# Interface substitutions in a nanobody against a DUF6916 protein

The target was a DUF6916 domain-containing protein from Pseudomonadota.

Target sequence: MSQIPTFEQFERQLGQPWTLRWDEGEGLAITLVEVAEGTAMNARYQCYDAVFAQPPGVQMPQHVYRLCSPEGDEWDVMLTPIGPDQEGDCHLLQALFHVKRPKPVGTHP

Starting nanobody, numbered sequentially along the chain: QLQLVESGGGLVQAGGSLRLSCTASGSALTMGWFRQGPGKEREFVAYIFVIGGITYYADSVKGRFTISRDNAKNTLYLQMNSLKSEDTAVYYCAALSKSRGRFRYVWGKGTRVTVSS

Predicted starting complex, target first:
């Protein structure tokens, strides 16, 4: 897939169920709990991340997953475990994006 | 501090019905039911997303169980119909909460459901 989820696609679905698949099974429902913009390397790039909470006690490894939105869109996205530390049962996965802006409207003075 | 209190468990014959309740003392992003049968690991039963009310079910309970929520009473329900012996378990209410920038699941003490043949 040549396309990735946009920041706005994540924002619209904050708090909603997304589906994580890695094989032909039904996958895993995960909750989008944070979406944030970060600092890009320069104005031609956009940096943002999405953080998902897994069901209690579920700890999926770092992998390129098929990520499915509540609206039915799908992408291949790398997700990486980021916590919690050893005592928590709410384990988080992060997708991080650092991508070129194709034709940014906000480049006008 | 978020607290969850379950009720409604009991003994029921196969084919019967029970309704579980879970009252929450505060806000949650999602709420759900999990269960742990004898000698088994805890397993997912059903989720509901508080905003929008979207629900998910484990395959083993689809068509038989219905999760719902009364937002005004801050109470989660699980309607269990067509009960089978394999539904025997302690049922736990769980809620995803954010506190001081951290996400955590909060758990009730559980309510026991026994399905006899």

All structures and binding changes described here were predicted by computation, and none was observed experimentally.

## Aromatic residues across the interface

The first trial changed the binder's tyrosine 56 to proline and phenylalanine 103 to serine. The pair left a far weaker predicted binder than the starting design, which served as the initial reference. Tyr56 had rested against target Pro17 and Ala29, and Phe103 against target Val33, Glu34 and Leu92. The variant could not be placed reliably on the target. Both substitutions removed a ring, and proline may also have distorted the backbone, but their effects could not be separated.

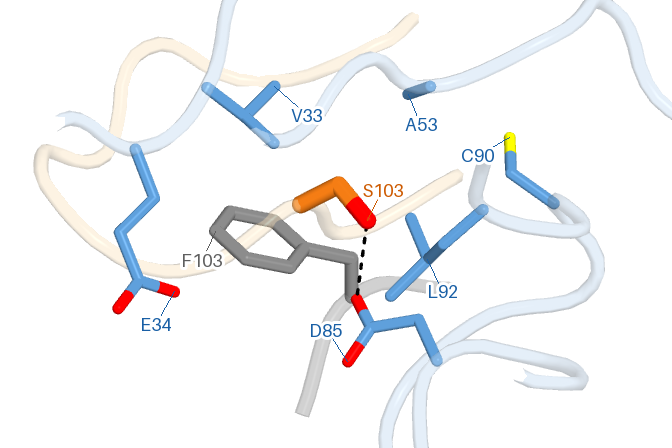
Phenylalanine 103 (gray) to serine (orange), with target residues including Val33, Glu34 and Leu92 in blue. Dashes in these pictures mark polar contacts in a single prediction; the text follows the consensus of the predictions, so the two can differ.

The second trial changed binder phenylalanine 49 to histidine. In silico, affinity declined relative to the reference. Phe49 had covered target Gln16, Pro17 and Thr31, and with histidine the binding mode became uncertain. The smaller, more polar ring plausibly covered this patch less well.

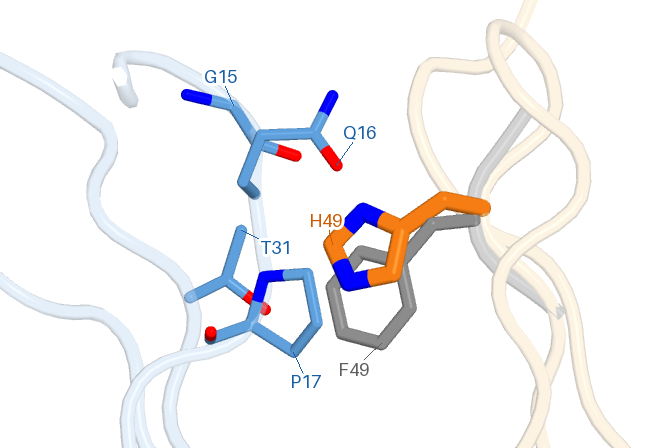
Phenylalanine 49 to histidine, overlaid on the reference pose near target Gln16, Pro17 and Thr31.

Next, binder tyrosine 47 to phenylalanine was combined with tyrosine 105 to valine. These probably left the nanobody binding much less tightly. Tyr47 had touched target Pro55. Tyr105 had hydrogen-bonded to the backbone of target Gln54 while lying against the loop residues Pro55, Pro56, Asp89 and Cys90. No dependable complex emerged. Valine, lacking both reach and a hydroxyl, was the more drastic change, although neither substitution was tested alone.

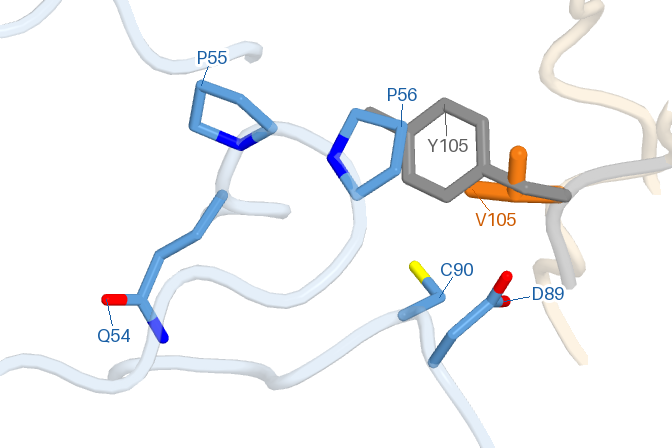
Tyrosine 105 to valine, overlaid on the reference pose near target Gln54, Pro55, Pro56, Asp89 and Cys90.

## Binder residues 103 to 105

The fourth trial changed binder arginine 104 to asparagine. This variant was predicted to stick to the target about as well as the reference, and it was not carried forward. Arginine had only grazed target Cys90, and asparagine made similarly faint contact with Gly88 and Cys90, suggesting that neither contributed much. Elsewhere, binder Thr30 settled against target Thr31 without evident benefit.

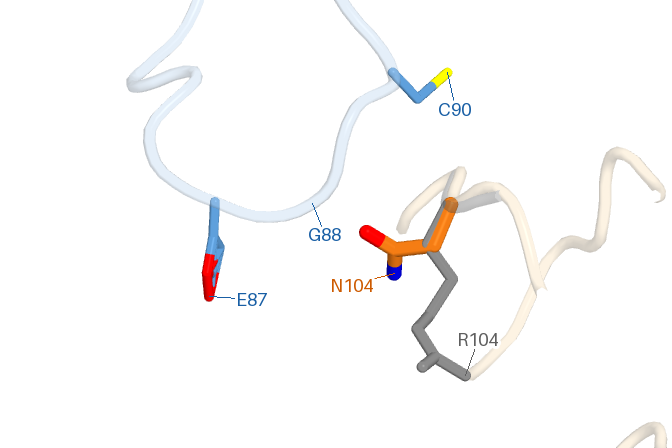
Arginine 104 to asparagine, beside target Glu87, Gly88 and Cys90.

Changing binder phenylalanine 103 to lysine left a much weaker binder in the prediction. The ring had lain against target Val33, Glu34 and Leu92, and the variant had no well-defined bound position. Although lysine might in principle have paired with Glu34, the result suggested that nonpolar packing mattered more here than complementary charge.

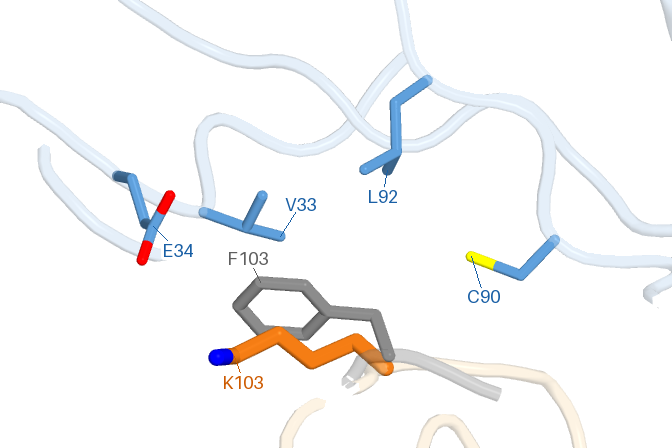
Phenylalanine 103 to lysine, overlaid on the reference pose near target Val33, Glu34 and Leu92.

The sixth trial changed binder tyrosine 105 to isoleucine. Computed affinity fell far below that of the reference, and the new contacts could not be assigned. Hydrophobicity alone appeared insufficient at this position: isoleucine offered neither a flat ring for target Pro55 and Pro56 nor a hydroxyl for the Gln54 backbone.

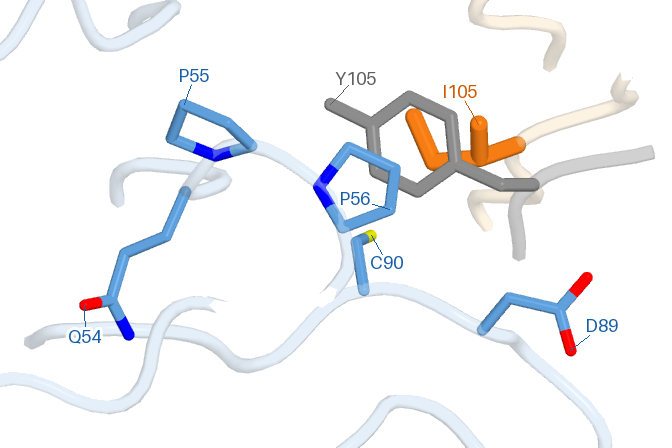
Tyrosine 105 to isoleucine, with target Gln54, Pro55, Pro56, Asp89 and Cys90.

## The target strands around Thr31 and the adjoining loops

The seventh trial paired binder phenylalanine 49 to tyrosine with tyrosine 105 to glutamine. The nanobody was expected to bind much less tightly as a result, and its orientation on the target was unresolved. Position 49 kept a ring for target Gln16, Pro17 and Thr31, whereas position 105 traded its ring between the target loops for a flexible amide. This trial alone could not apportion the loss.

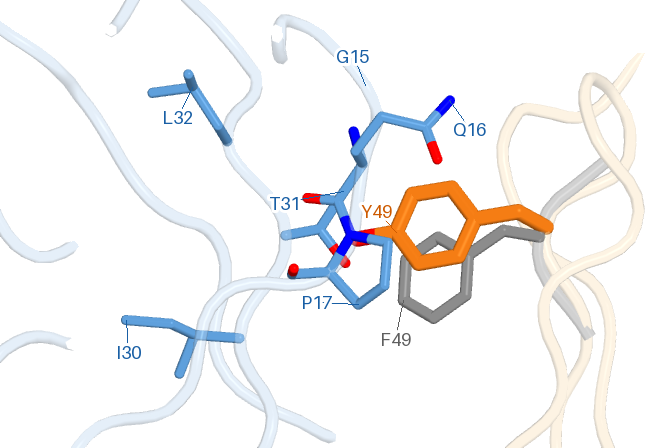
Phenylalanine 49 to tyrosine, overlaid on the reference pose near target Gln16, Pro17 and Thr31.

With leucine 96 changed to lysine, the binder was predicted to hold the target far less well than the reference did. Leu96 had fitted against target Thr31 and Ala53, and no credible arrangement was found with lysine. Burying a charge against these small, uncharged residues would likely have been costly.

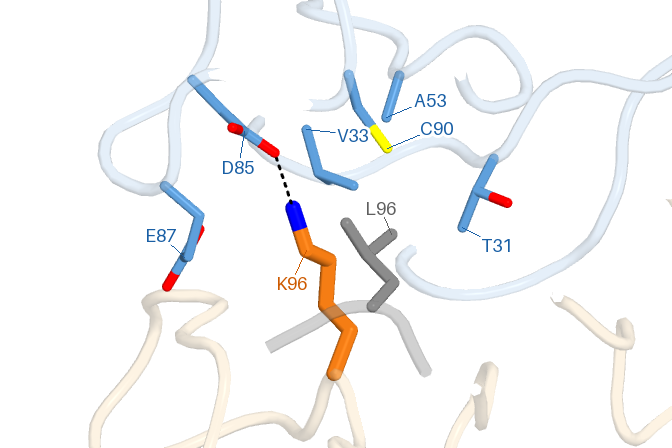
Leucine 96 to lysine, with target residues including Thr31, Val33 and Ala53.

The ninth trial changed binder phenylalanine 103 to tyrosine and tyrosine 105 to glutamine. Together they left a far weaker predicted binder, for which no trustworthy complex was obtained. The ring beside target Val33 gained a hydroxyl, and the ring beside target Pro55 and Pro56 was again removed. Gln105, shared with the seventh trial, was a plausible cause, so the effect of Tyr103 remained unknown.

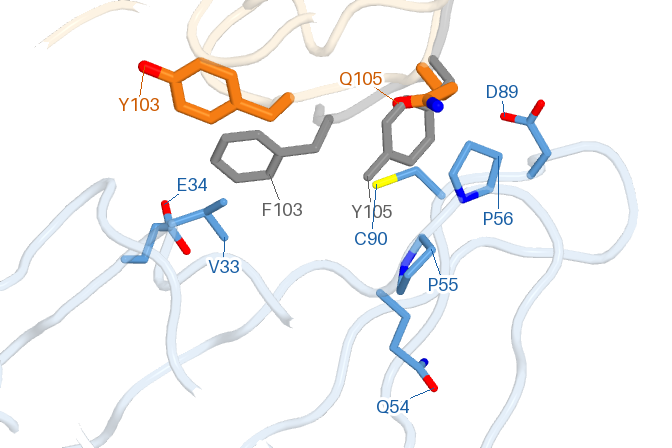
Tyrosine 105 to glutamine and phenylalanine 103 to tyrosine, overlaid on the reference pose near target Val33, Glu34, Gln54 and Pro56.

The tenth trial changed binder phenylalanine 49 to tyrosine alone. In silico, affinity improved over the reference, and this variant took its place. Tyr49 preserved the packing against target Gln16, Pro17 and Thr31 and added a hydrogen bond to Thr31. That gain apparently outweighed losses at target Glu34, which no longer formed a salt bridge with binder Lys98 or touched binder Phe103. The result also pointed to Gln105 as the damaging substitution in the seventh trial.

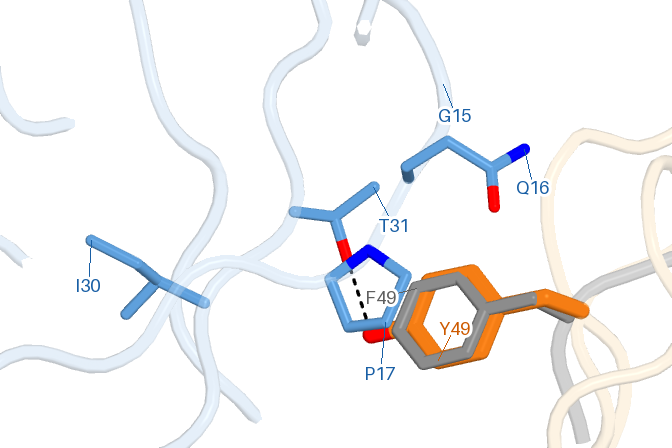
Phenylalanine 49 to tyrosine, with target Gly15, Gln16, Pro17, Ile30 and Thr31.

Binder leucine 96 was then changed to threonine, which probably left the nanobody binding far less tightly than the new reference. The variant's placement was too uncertain to interpret, but the shorter, more polar threonine may have failed to fill the space beside target Thr31 and Ala53. Taken with the lysine result, this suggested a need for nonpolar bulk at position 96.

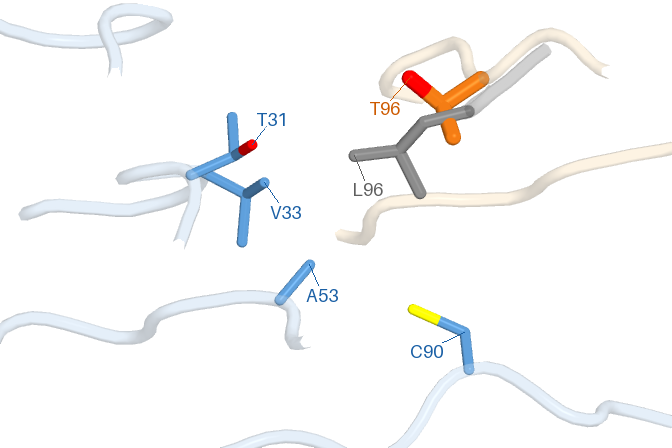
Leucine 96 to threonine, overlaid on the reference pose near target Thr31, Val33 and Ala53.

The twelfth trial changed binder threonine 30 to leucine. The resulting binder was predicted to stick better than the reference, and Leu30 was carried forward with Tyr49. Threonine had only brushed target Thr31, whereas leucine packed against it. The longer nonpolar side chain presumably closed a gap at the interface.

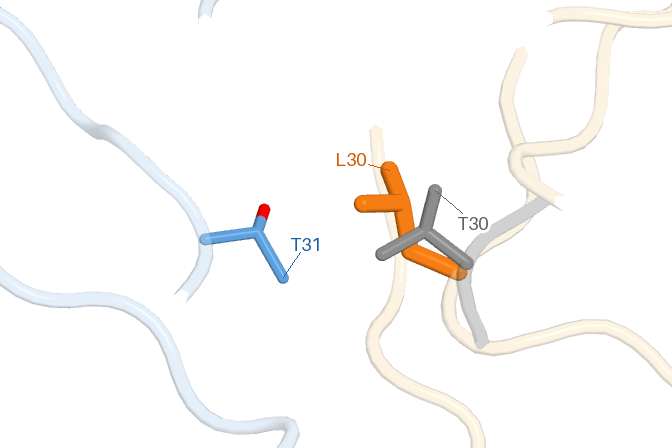
Threonine 30 to leucine, beside target Thr31.

## Target Val33 and the loop around Pro56

The thirteenth trial combined binder phenylalanine 103 to tyrosine with tyrosine 105 to aspartate. As modelled, this left a much weaker binder with no settled binding mode. In the reference, Phe103 had contacted target Val33, and Tyr105 had spanned the target loops. Aspartate removed that ring and may have been repelled by target Asp89, although a contribution from Tyr103 could not be excluded.

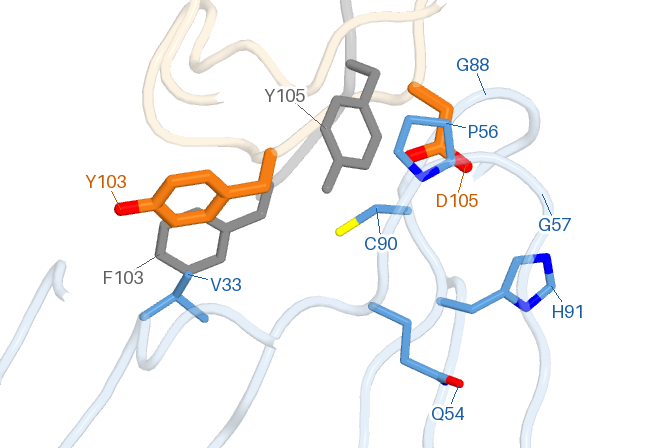
Tyrosine 105 to aspartate and phenylalanine 103 to tyrosine, with target residues including Val33, Gln54, Pro56 and Cys90.

## The target patches at Pro17 and Glu34

The fourteenth trial changed binder isoleucine 51 to glutamine and isoleucine 54 to threonine. Computed affinity rose above that of the reference, and both substitutions were retained. Gln51 kept the backbone hydrogen bond to target Gln16, and Thr54 still lay against target Pro17, so the contacts did not explain the gain. More polar side chains may have suited these positions, but neither could be credited individually.

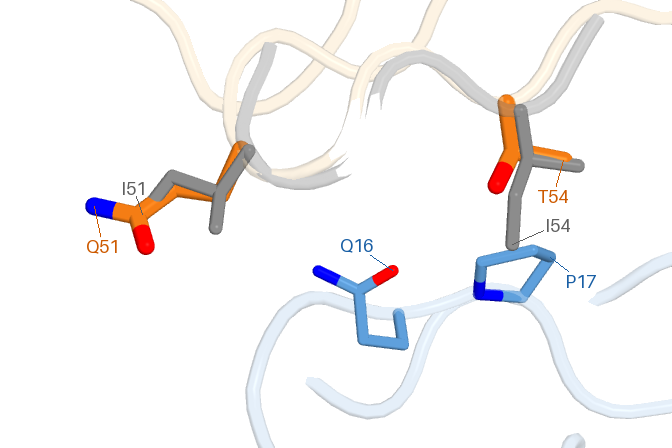
Isoleucine 54 to threonine and isoleucine 51 to glutamine, beside target Gln16 and Pro17.

Binder tyrosine 56 to phenylalanine was next tested with phenylalanine 103 to methionine. The pair was expected to leave the nanobody much less tightly bound, and it yielded no reliable complex. The ring against target Pro17 and Ala29 lost its hydroxyl, while the ring against target Val33 became a flexible chain. Both changes were chemically conservative, yet one or both were poorly tolerated.

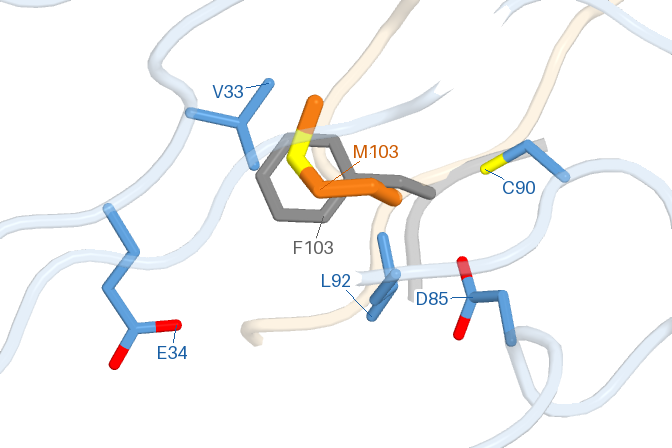
Phenylalanine 103 to methionine, with target residues including Val33, Glu34 and Leu92.

The sixteenth trial changed binder lysine 98 to alanine and tyrosine 105 to leucine. This binder was predicted to adhere far worse than the reference, and its position on the target was unclear. Lys98 had regained its salt bridge with target Glu34 in the reference, and alanine could not supply it. Leucine, like isoleucine earlier, lacked the ring and hydroxyl used at the target loops. That loss might have sufficed, leaving the value of the salt bridge undetermined.

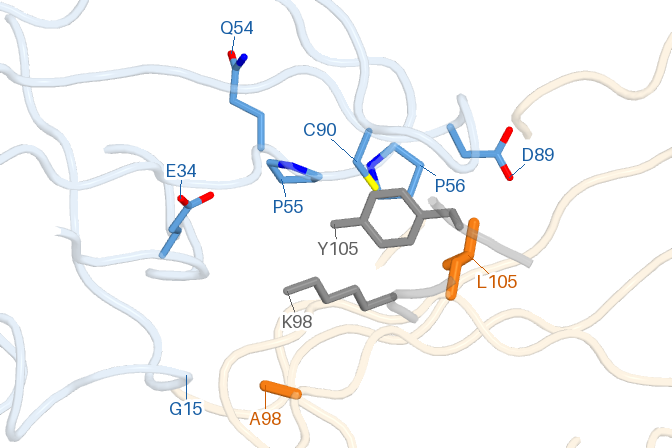
Tyrosine 105 to leucine and lysine 98 to alanine, with target residues including Glu34, Gln54, Pro56 and Asp89.

Changing binder tyrosine 47 to alanine and glutamine 51 to aspartate left a far weaker predicted binder, which could not be positioned with certainty. The earlier contacts offered little explanation. Tyr47 by then only skimmed target Pro55 and Pro56, and the bond from position 51 to target Gln16 was a backbone interaction. Tyr47 may have supported neighbouring binder residues, or a negative charge at position 51 may have been unfavorable.

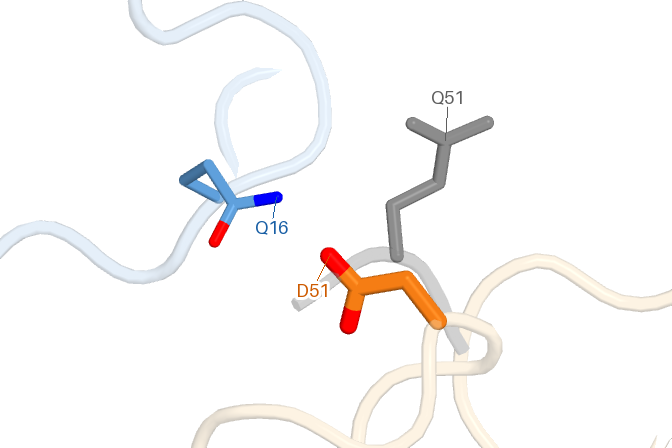
Glutamine 51 to aspartate, overlaid on the reference pose beside target Gln16.

The eighteenth trial changed binder tyrosine 49 to serine. In silico, affinity declined sharply relative to the reference, and no clear bound arrangement remained. Serine kept a hydroxyl but was probably too short to reach target Thr31 or cover Gln16 and Pro17. With the histidine and phenylalanine results, this suggested that position 49 needed a six-membered ring first and benefited from a hydroxyl carried on it.

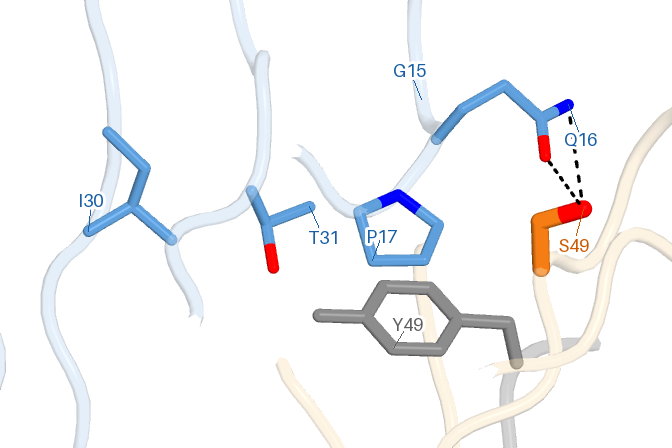
Tyrosine 49 to serine, with target Gly15, Gln16, Pro17, Ile30 and Thr31.

## The complete interface

The best design was the variant from the fourteenth trial, whose predicted binding was far better than that of the starting nanobody and whose interface was modelled with confidence. It carried phenylalanine 49 to tyrosine, threonine 30 to leucine, isoleucine 51 to glutamine and isoleucine 54 to threonine.

Final sequence: QLQLVESGGGLVQAGGSLRLSCTASGSALLMGWFRQGPGKEREFVAYIYVQGGTTYYADSVKGRFTISRDNAKNTLYLQMNSLKSEDTAVYYCAALSKSRGRFRYVWGKGTRVTVSS

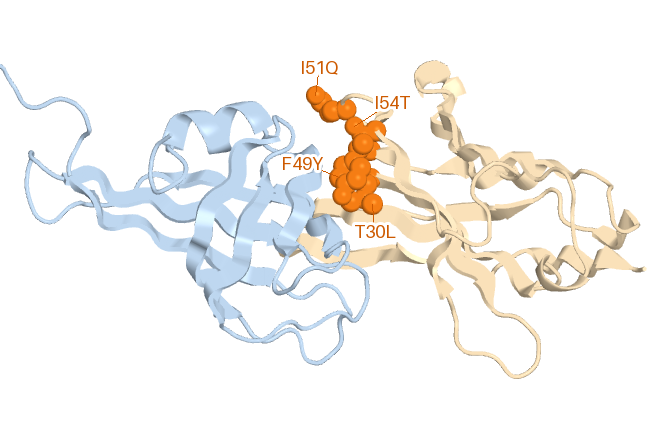
The final complex, with the target in pale blue, the binder in pale orange and the side chains that differ from the start as orange spheres.

The predictions favored a binder that covered the target's strands and proline-containing loop with aromatic and nonpolar side chains. Binder Tyr49 and Tyr105 each combined ring packing with a hydrogen bond, to target Thr31 and the Gln54 backbone respectively. Phenylalanine was preferred at binder position 103, against target Val33, and leucine at positions 30 and 96, against target Thr31. Binder Gln51 and Thr54 were favored as a pair beside target Gln16 and Pro17.

Other contacts were present but never tested in isolation. Binder Tyr56 lay against target Pro17 and Ala29, and binder Lys98 paired with target Glu34. Binder Phe34 and Trp107, neither of which was varied, met target Pro56, and Trp107 also hydrogen-bonded to target Asp89.

The predictions disfavored histidine or serine at binder position 49, lysine or threonine at 96, and loss of the ring at 103 or 105, whereas the peripheral position 104 tolerated asparagine. Overall, they favored keeping the existing rings and extending their interactions with a well-placed hydroxyl or additional nonpolar packing nearby.